# Side-chain changes at the interface of a minibinder and a HEPN domain protein

The target was a HEPN domain-containing protein from Betaproteobacteria, possibly represented here by a single domain. The site examined comprised helical surfaces and neighbouring loops.

Target sequence: MADPADQSDVARMLLHAAEQDMAACDALSQAPGIGDAMVGIHAQQCVEKALKAVLSRHSVEFRRTHDLALLLDLLHDHGLPPPPGADWLDELNPYAVDARYGLPGIQGLDRPRVLQALAALLLWAHAQLAHTP

Starting 85-residue minibinder: MTQKEIAKKLREHFKELAKEIKKELGDDYDPEEDLKGIDNHIEQSINADSKEDFIYDLVAYMLTDQELTMKQIRSTAKLGLELAK

All structures and binding outcomes described here were computed rather than measured. Each round edited the best design so far, called the template. Target residues are identified as such, and all others belong to the binder.

## 1. T69N and A77V

Swapped into the starting design, T69N and A77V boosted predicted binding. The start had no reliable placement on the target, but now N69, in a loop, lay against target R64, and V77, on helix 4, against target V10 and M13. Valine offers more nonpolar surface than alanine, which plausibly suited this hydrophobic patch, although neither edit was tested alone. Both were carried forward.

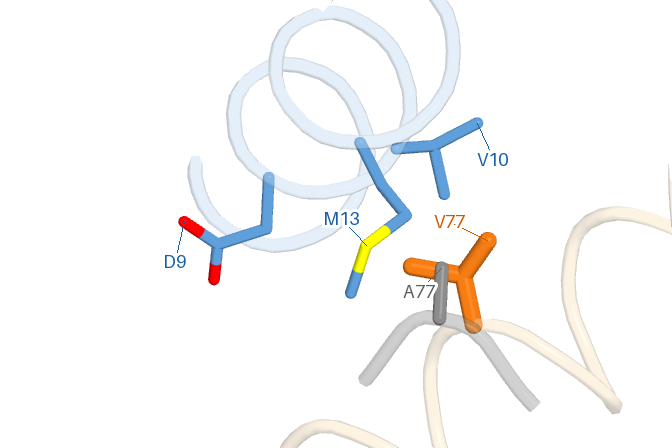
A77V beside target D9, V10 and M13, with the old side chain in gray, the new one in orange and target residues in blue. Throughout, dashed lines are the polar contacts of just the one model drawn; some don't hold up in repeat predictions, and the text doesn't count them.

## 2. I21E, R74K and V77Y

With I21E, R74K and V77Y, predicted affinity worsened sharply, and no dependable binding mode remained. In the template, I21 grazed target R64, R74 formed a salt bridge with target E61, and V77 covered target V10 and M13. Tyrosine may have been too large for that patch, or lysine a poor match for arginine's geometry.

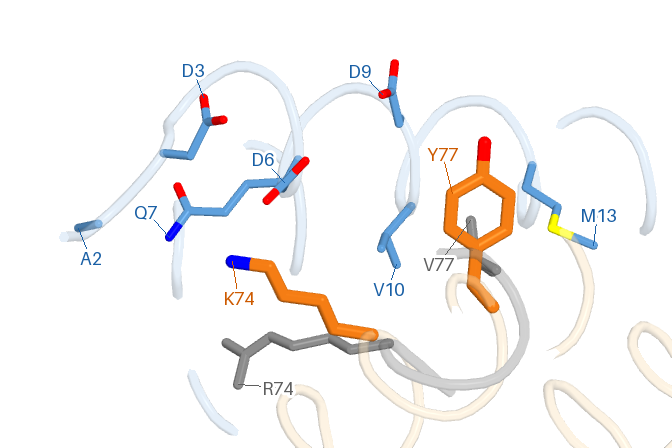
V77Y and R74K near target D6, Q7, V10 and M13.

## 3. L63F, L68F and L81F

The L63F, L68F and L81F variant was predicted to lose much of its affinity and could not be placed reliably. L81 had rested on target D9 and M13, whereas L63 and L68 made only glancing contacts. All three edits preserved hydrophobicity, suggesting that the bulk or shape of at least one ring was unsuitable.

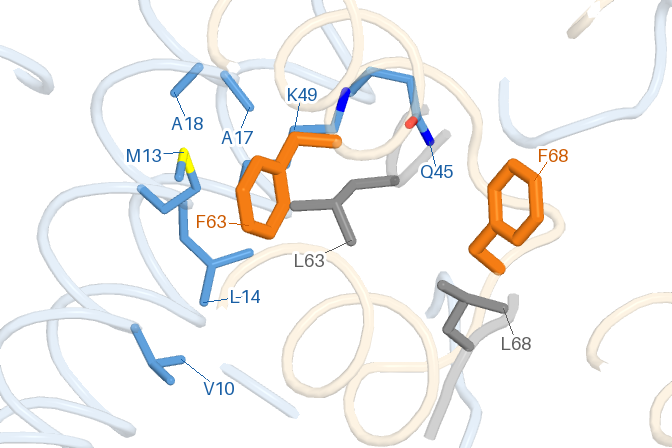
L63F and L68F, overlaid on the template's pose, with target M13, L14, A17 and K49.

## 4. T64Y, L68Q and V77K

Introducing T64Y, L68Q and V77K greatly lowered modelled binding and left the complex undefined. T64 had hydrogen-bonded to target K49, an arrangement the much longer tyrosine was unlikely to reproduce. V77K also put a charge where valine had met nonpolar target side chains, potentially incurring a desolvation cost.

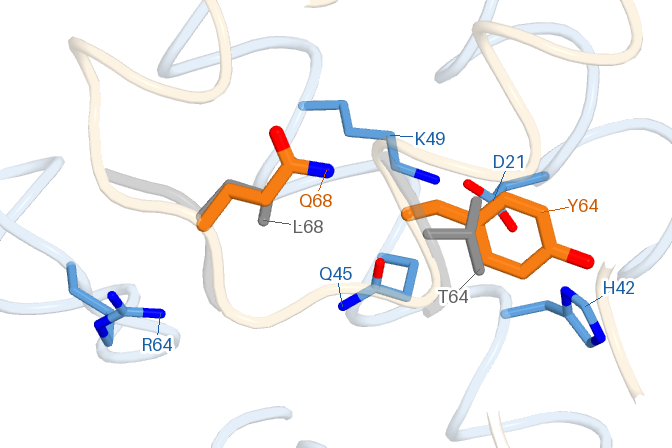
T64Y and L68Q, overlaid on the template's pose, with target Q45, K49 and R64.

## 5. E67Q and M70A

For E67Q and M70A, the computed verdict was roughly neutral. Q67 kept the backbone hydrogen bond to target R64 but gave up the bond to target H66. A70 lost methionine's contact with target S56, yet stayed against target E61 and F62 and formed a backbone hydrogen bond with the latter. Losses and gains may have balanced, and the template was unchanged.

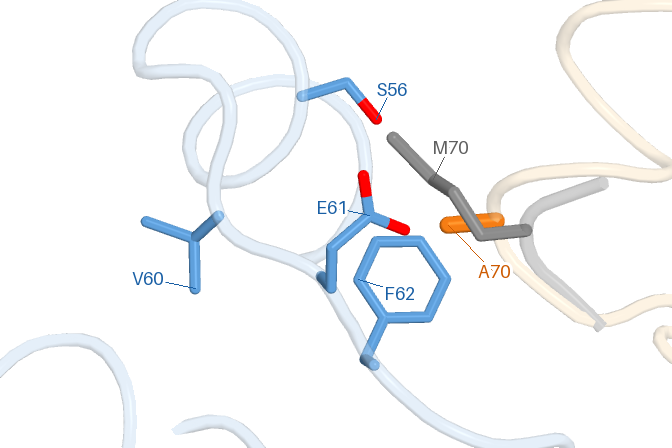
M70A beside target S56, E61 and F62.

## 6. D34Y, L68D and R74V

Bearing D34Y, L68D and R74V, the binder was predicted to bind far less strongly, with no settled orientation. D34 had made no persistent contact, and L68 only brushed target K52 and R64. Valine could not replace the salt bridge from R74 to target E61, which offered one possible explanation.

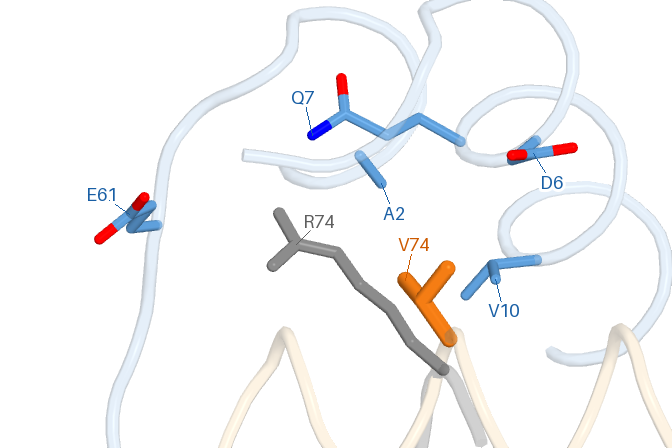
R74V near target A2, V10 and E61.

## 7. E67M, L68Y and K78S

Placed in the template, E67M, L68Y and K78S severely impaired predicted binding, and no credible complex emerged. The edits removed the side chains that had hydrogen-bonded to target H66 (E67) and paired with target D6 (K78). Losing the first bond had been tolerated in round 5, so it was probably not the whole cause.

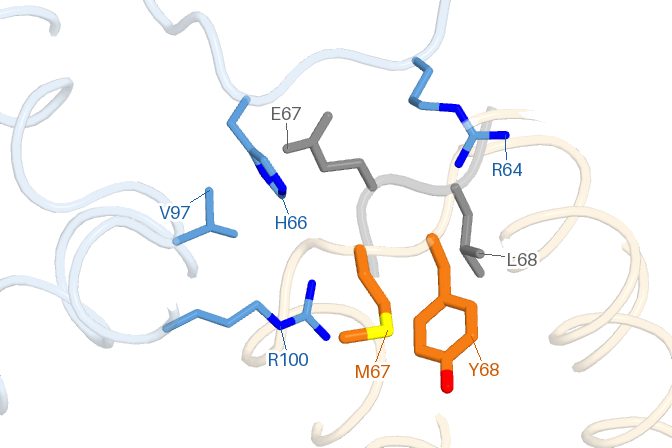
E67M and L68Y, overlaid on the template's pose, with target R64 and H66.

## 8. L17N, D34E and E67Q

After L17N, D34E and E67Q, predicted affinity improved. Positions 17 and 34 made no lasting target contact before or after, and Q67 retained only its backbone bond to target R64. New packing appeared elsewhere: L63 on target M13, T64 on target K49 and I73 on target V10. The edited residues' own contacts did not explain the gain. This variant became the template.

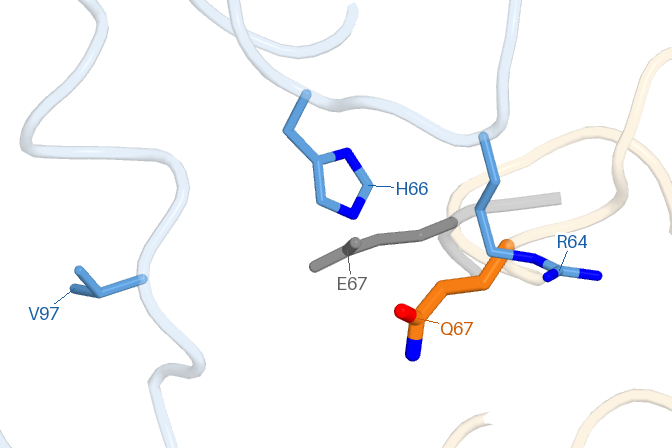
E67Q beside target R64 and H66.

## 9. L63A, N69S and I73Q

The L63A, N69S and I73Q variant gained predicted affinity. The smaller residues at 63 and 69 relinquished contacts with target M13 and L14 and with target R64, respectively. Q73 lost isoleucine's contact with target F62 but still lay on target V10 and added a hydrogen bond to target Q7, so glutamine apparently suited this polar border of the patch.

The binder also shifted. E34 replaced E24 as the salt-bridge partner of target R64, and Y56 reached target H16. All three edits were kept.

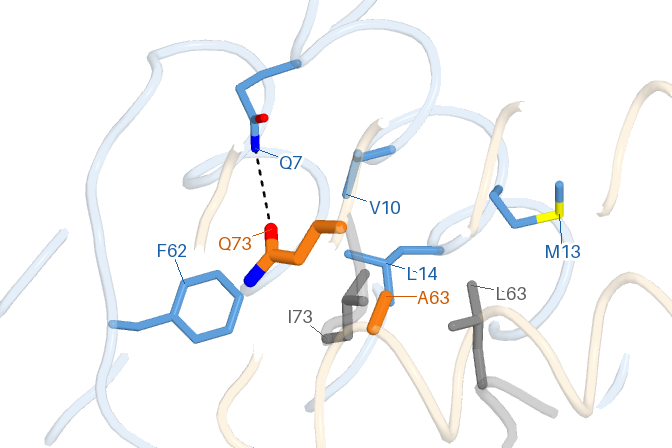
I73Q and L63A with target Q7, V10, M13 and L14.

## 10. Y56F, A60I and M70A

Introducing Y56F, A60I and M70A lowered computed binding steeply and left no trustworthy pose. Y56 had contacted target M13 and H16, while A60 skimmed target M13, L14 and A17. M70 by now lay against target Q7 and S59, so shortening it may have cost more than in round 5. Crowding by isoleucine was another possibility.

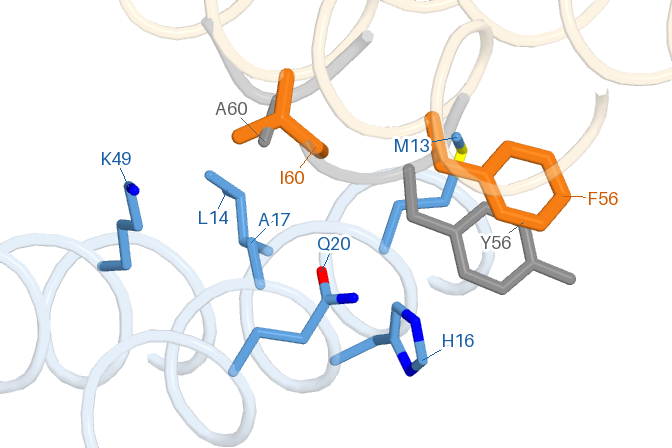
A60I and Y56F near target M13, L14, H16 and A17.

## 11. A60I, M70A and R74G

For A60I, M70A and R74G, the predicted result was a loss. In a shifted pose, I60 packed against target M13, L14 and A17, but A70 offered only backbone hydrogen bonds. G74 lacked arginine's hydrogen bond to target Q7, and Q73 lost its own. Weaker anchoring of helix 4 may have outweighed the added packing.

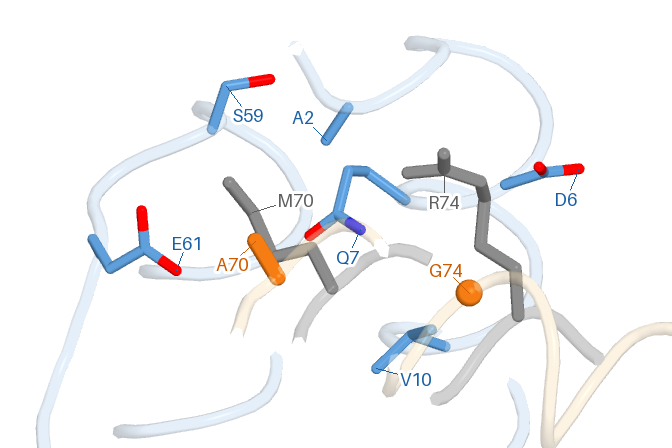
M70A and R74G with target D6, Q7, S59 and E61.

## 12. Y56F, A63L and Q66G

Carrying Y56F, A63L and Q66G, the binder was predicted to bind far more strongly. F56 kept tyrosine's contacts with target M13 and H16. Where alanine had made no stable contact, the restored L63 spanned target V10, M13 and L14. G66 gave up a marginal contact with target R64, but the pose moved and D65 settled against that arginine.

Leucine plausibly buried more of the hydrophobic patch, while glycine may have let the loop adjust. Their shares could not be separated, and all three edits entered the template.

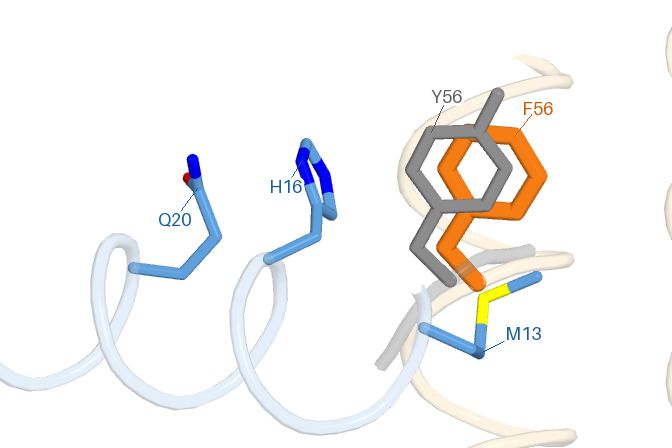
Y56F beside target M13, H16 and Q20.

## 13. D65R, M70F and Q73H

Swapped into the template, D65R, M70F and Q73H badly impaired modelled binding, leaving the binder's position uncertain. D65 had lain against target R64, where another arginine risked repulsion. The other edits put rigid rings in place of flexible side chains that had both engaged target Q7.

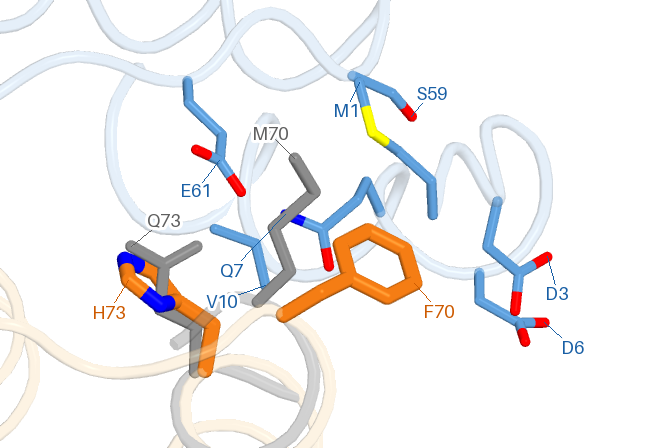
M70F and Q73H, overlaid on the template's pose, with target Q7, V10, S59 and E61.

## 14. G66F, M70P and R74E

With G66F, M70P and R74E, expected affinity worsened greatly. F66 merely grazed target R64, and P70 kept target E61 but lost target Q7 and S59. E74 still hydrogen-bonded to target Q7, although Q73 no longer did. It also brought a negative charge close to target D6, probably an unfavourable pairing.

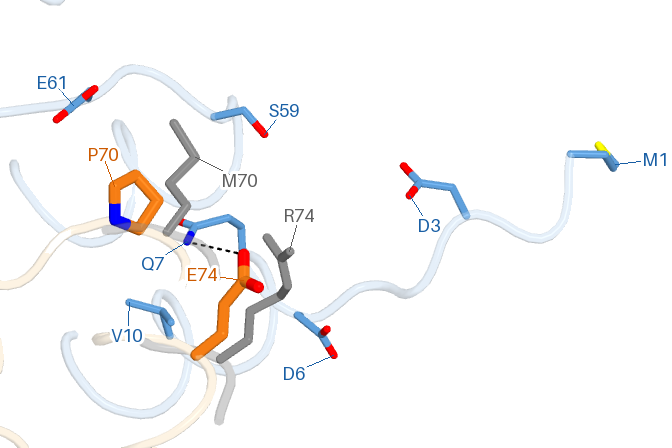
R74E and M70P near target D6, Q7, S59 and E61.

## 15. M70N and L81Y

The M70N and L81Y variant lost a great deal of predicted affinity. N70 formed hydrogen bonds with target S59 and E61, and Y81 reached target D9 as well as M13, while F56 left target H16. These contacts did not readily explain so large a loss, though the polar bonds may have been a poor exchange for methionine's nonpolar surface.

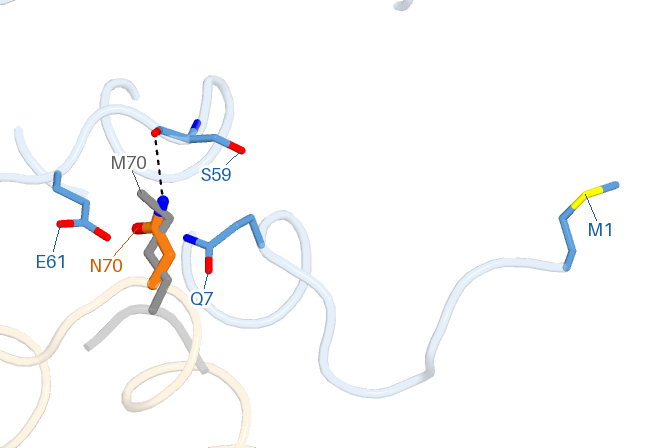
M70N beside target Q7, S59 and E61.

## 16. F56Y, L63A and D65P

Introducing F56Y, L63A and D65P sharply lowered predicted binding and moved the binder. Y56 preserved the ring's contacts, but A63 no longer reached target V10, M13 or L14. Proline, which lacks an amide hydrogen and constrains the backbone, lost the bond from position 65 to target R64. Since Y56 and A63 had both belonged to an earlier template, their cost probably depended on context.

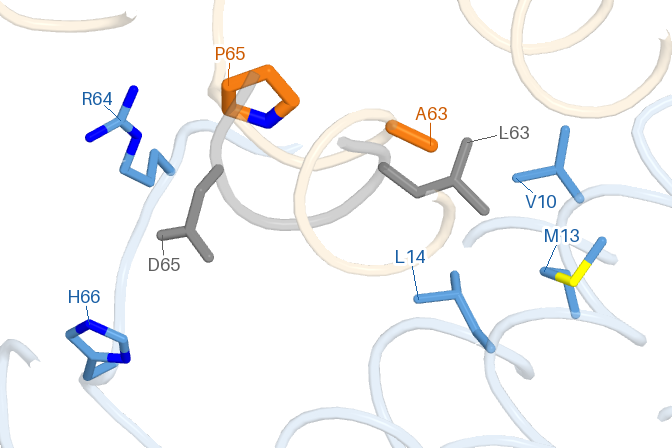
D65P and L63A with target V10, M13, L14 and R64.

## 17. A60L, Q67A and M70R

For A60L, Q67A and M70R, the computed verdict was a large loss. Each new residue found partners: L60 met target M13 and A17, the A67 backbone bonded to target R63, and R70 formed a salt bridge with target E61. However, the binder shifted, separating F56 from target H16 and L63 from target L14, and breaking the bond between D65 and target R64. The new interactions apparently did not compensate.

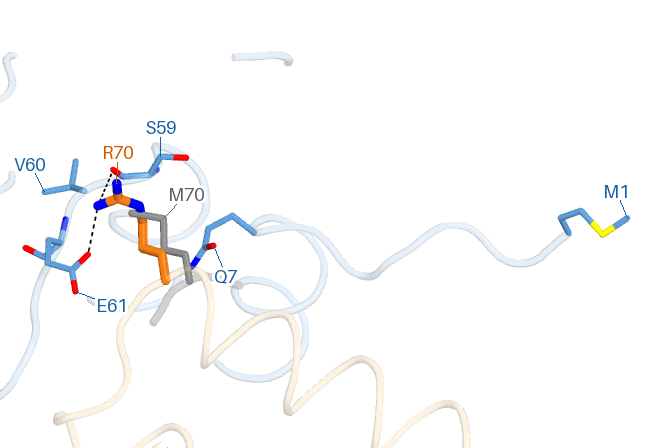
M70R beside target Q7, S59 and E61.

## 18. K4E, M70L and R74G

Bearing K4E, M70L and R74G, the binder was expected to bind much less strongly. Position 4 stayed off the interface, and L70 retained methionine's partners. G74 scarcely reached the target, and both it and Q73 lacked the former hydrogen bonds to target Q7, although K78 gained a salt bridge with target D6. Glycine may also have destabilised helix 4.

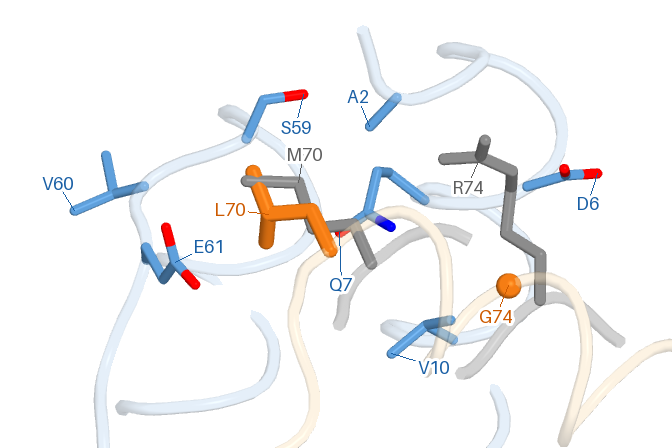
M70L and R74G near target D6, Q7, S59 and E61.

## 19. Q67E, M70E and R74I

Placed in the template, Q67E, M70E and R74I strongly impaired predicted binding. E67 still lay against target R64. E70 hydrogen-bonded to target Q7 but sat near target E61, suggesting repulsion, while I74 touched target D6 and lost target Q7. The pose shifted, taking L63 off target V10, and Q73 lost its hydrogen bond.

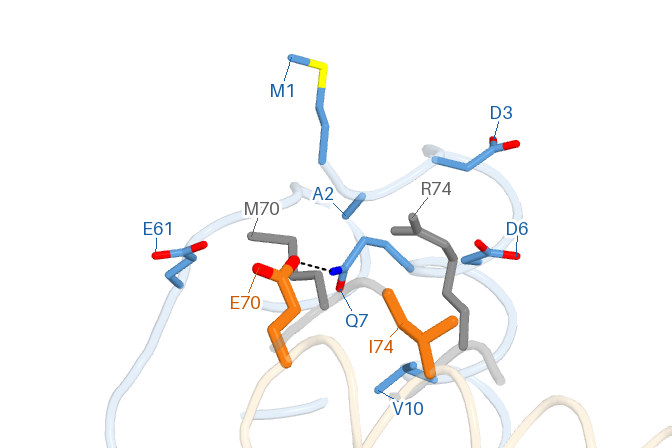
R74I and M70E with target D6, Q7, V10 and E61.

## The resulting design

The best design was the template from round 12, whose predicted binding far exceeded that of the start and whose interface was modelled with confidence. It carried L17N, D34E, Y56F, Q66G, E67Q, T69S, I73Q and A77V.

Final sequence: MTQKEIAKKLREHFKENAKEIKKELGDDYDPEEELKGIDNHIEQSINADSKEDFIFDLVAYMLTDGQLSMKQQRSTVKLGLELAK

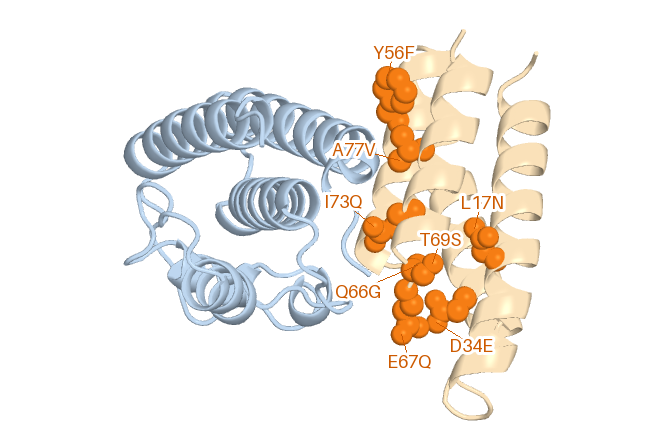
The final complex, with the target in pale blue, the binder in pale orange and side chains that differ from the start as orange spheres.

## What the predictions favoured

The predictions favoured a hydrophobic core over target V10, M13 and L14, supplied by the moderately sized V59, L63, V77 and L81, with an aromatic ring at 56 against target M13 and H16. Polar contacts bordered this core. Q73 and R74 hydrogen-bonded to target Q7, while target R64 was held by the acidic E34, the backbone of D65 and packing from Q67. Flexible, uncharged M70 lay across target Q7, S59 and E61.

Because edits always came in groups, single-position preferences remained inferences. Every variant replacing R74 or V77 fared worse, as did every one replacing M70 after round 9. So did all that replaced L68, although its slight contacts did not show why. The predictions thus argued against extra bulk at 60, 63, 77 and 81, a charge at 77, acids near target D6 or E61, and arginine or proline at 65. Added hydrogen bonds or salt bridges did not rescue variants of the final design that disturbed its established contacts.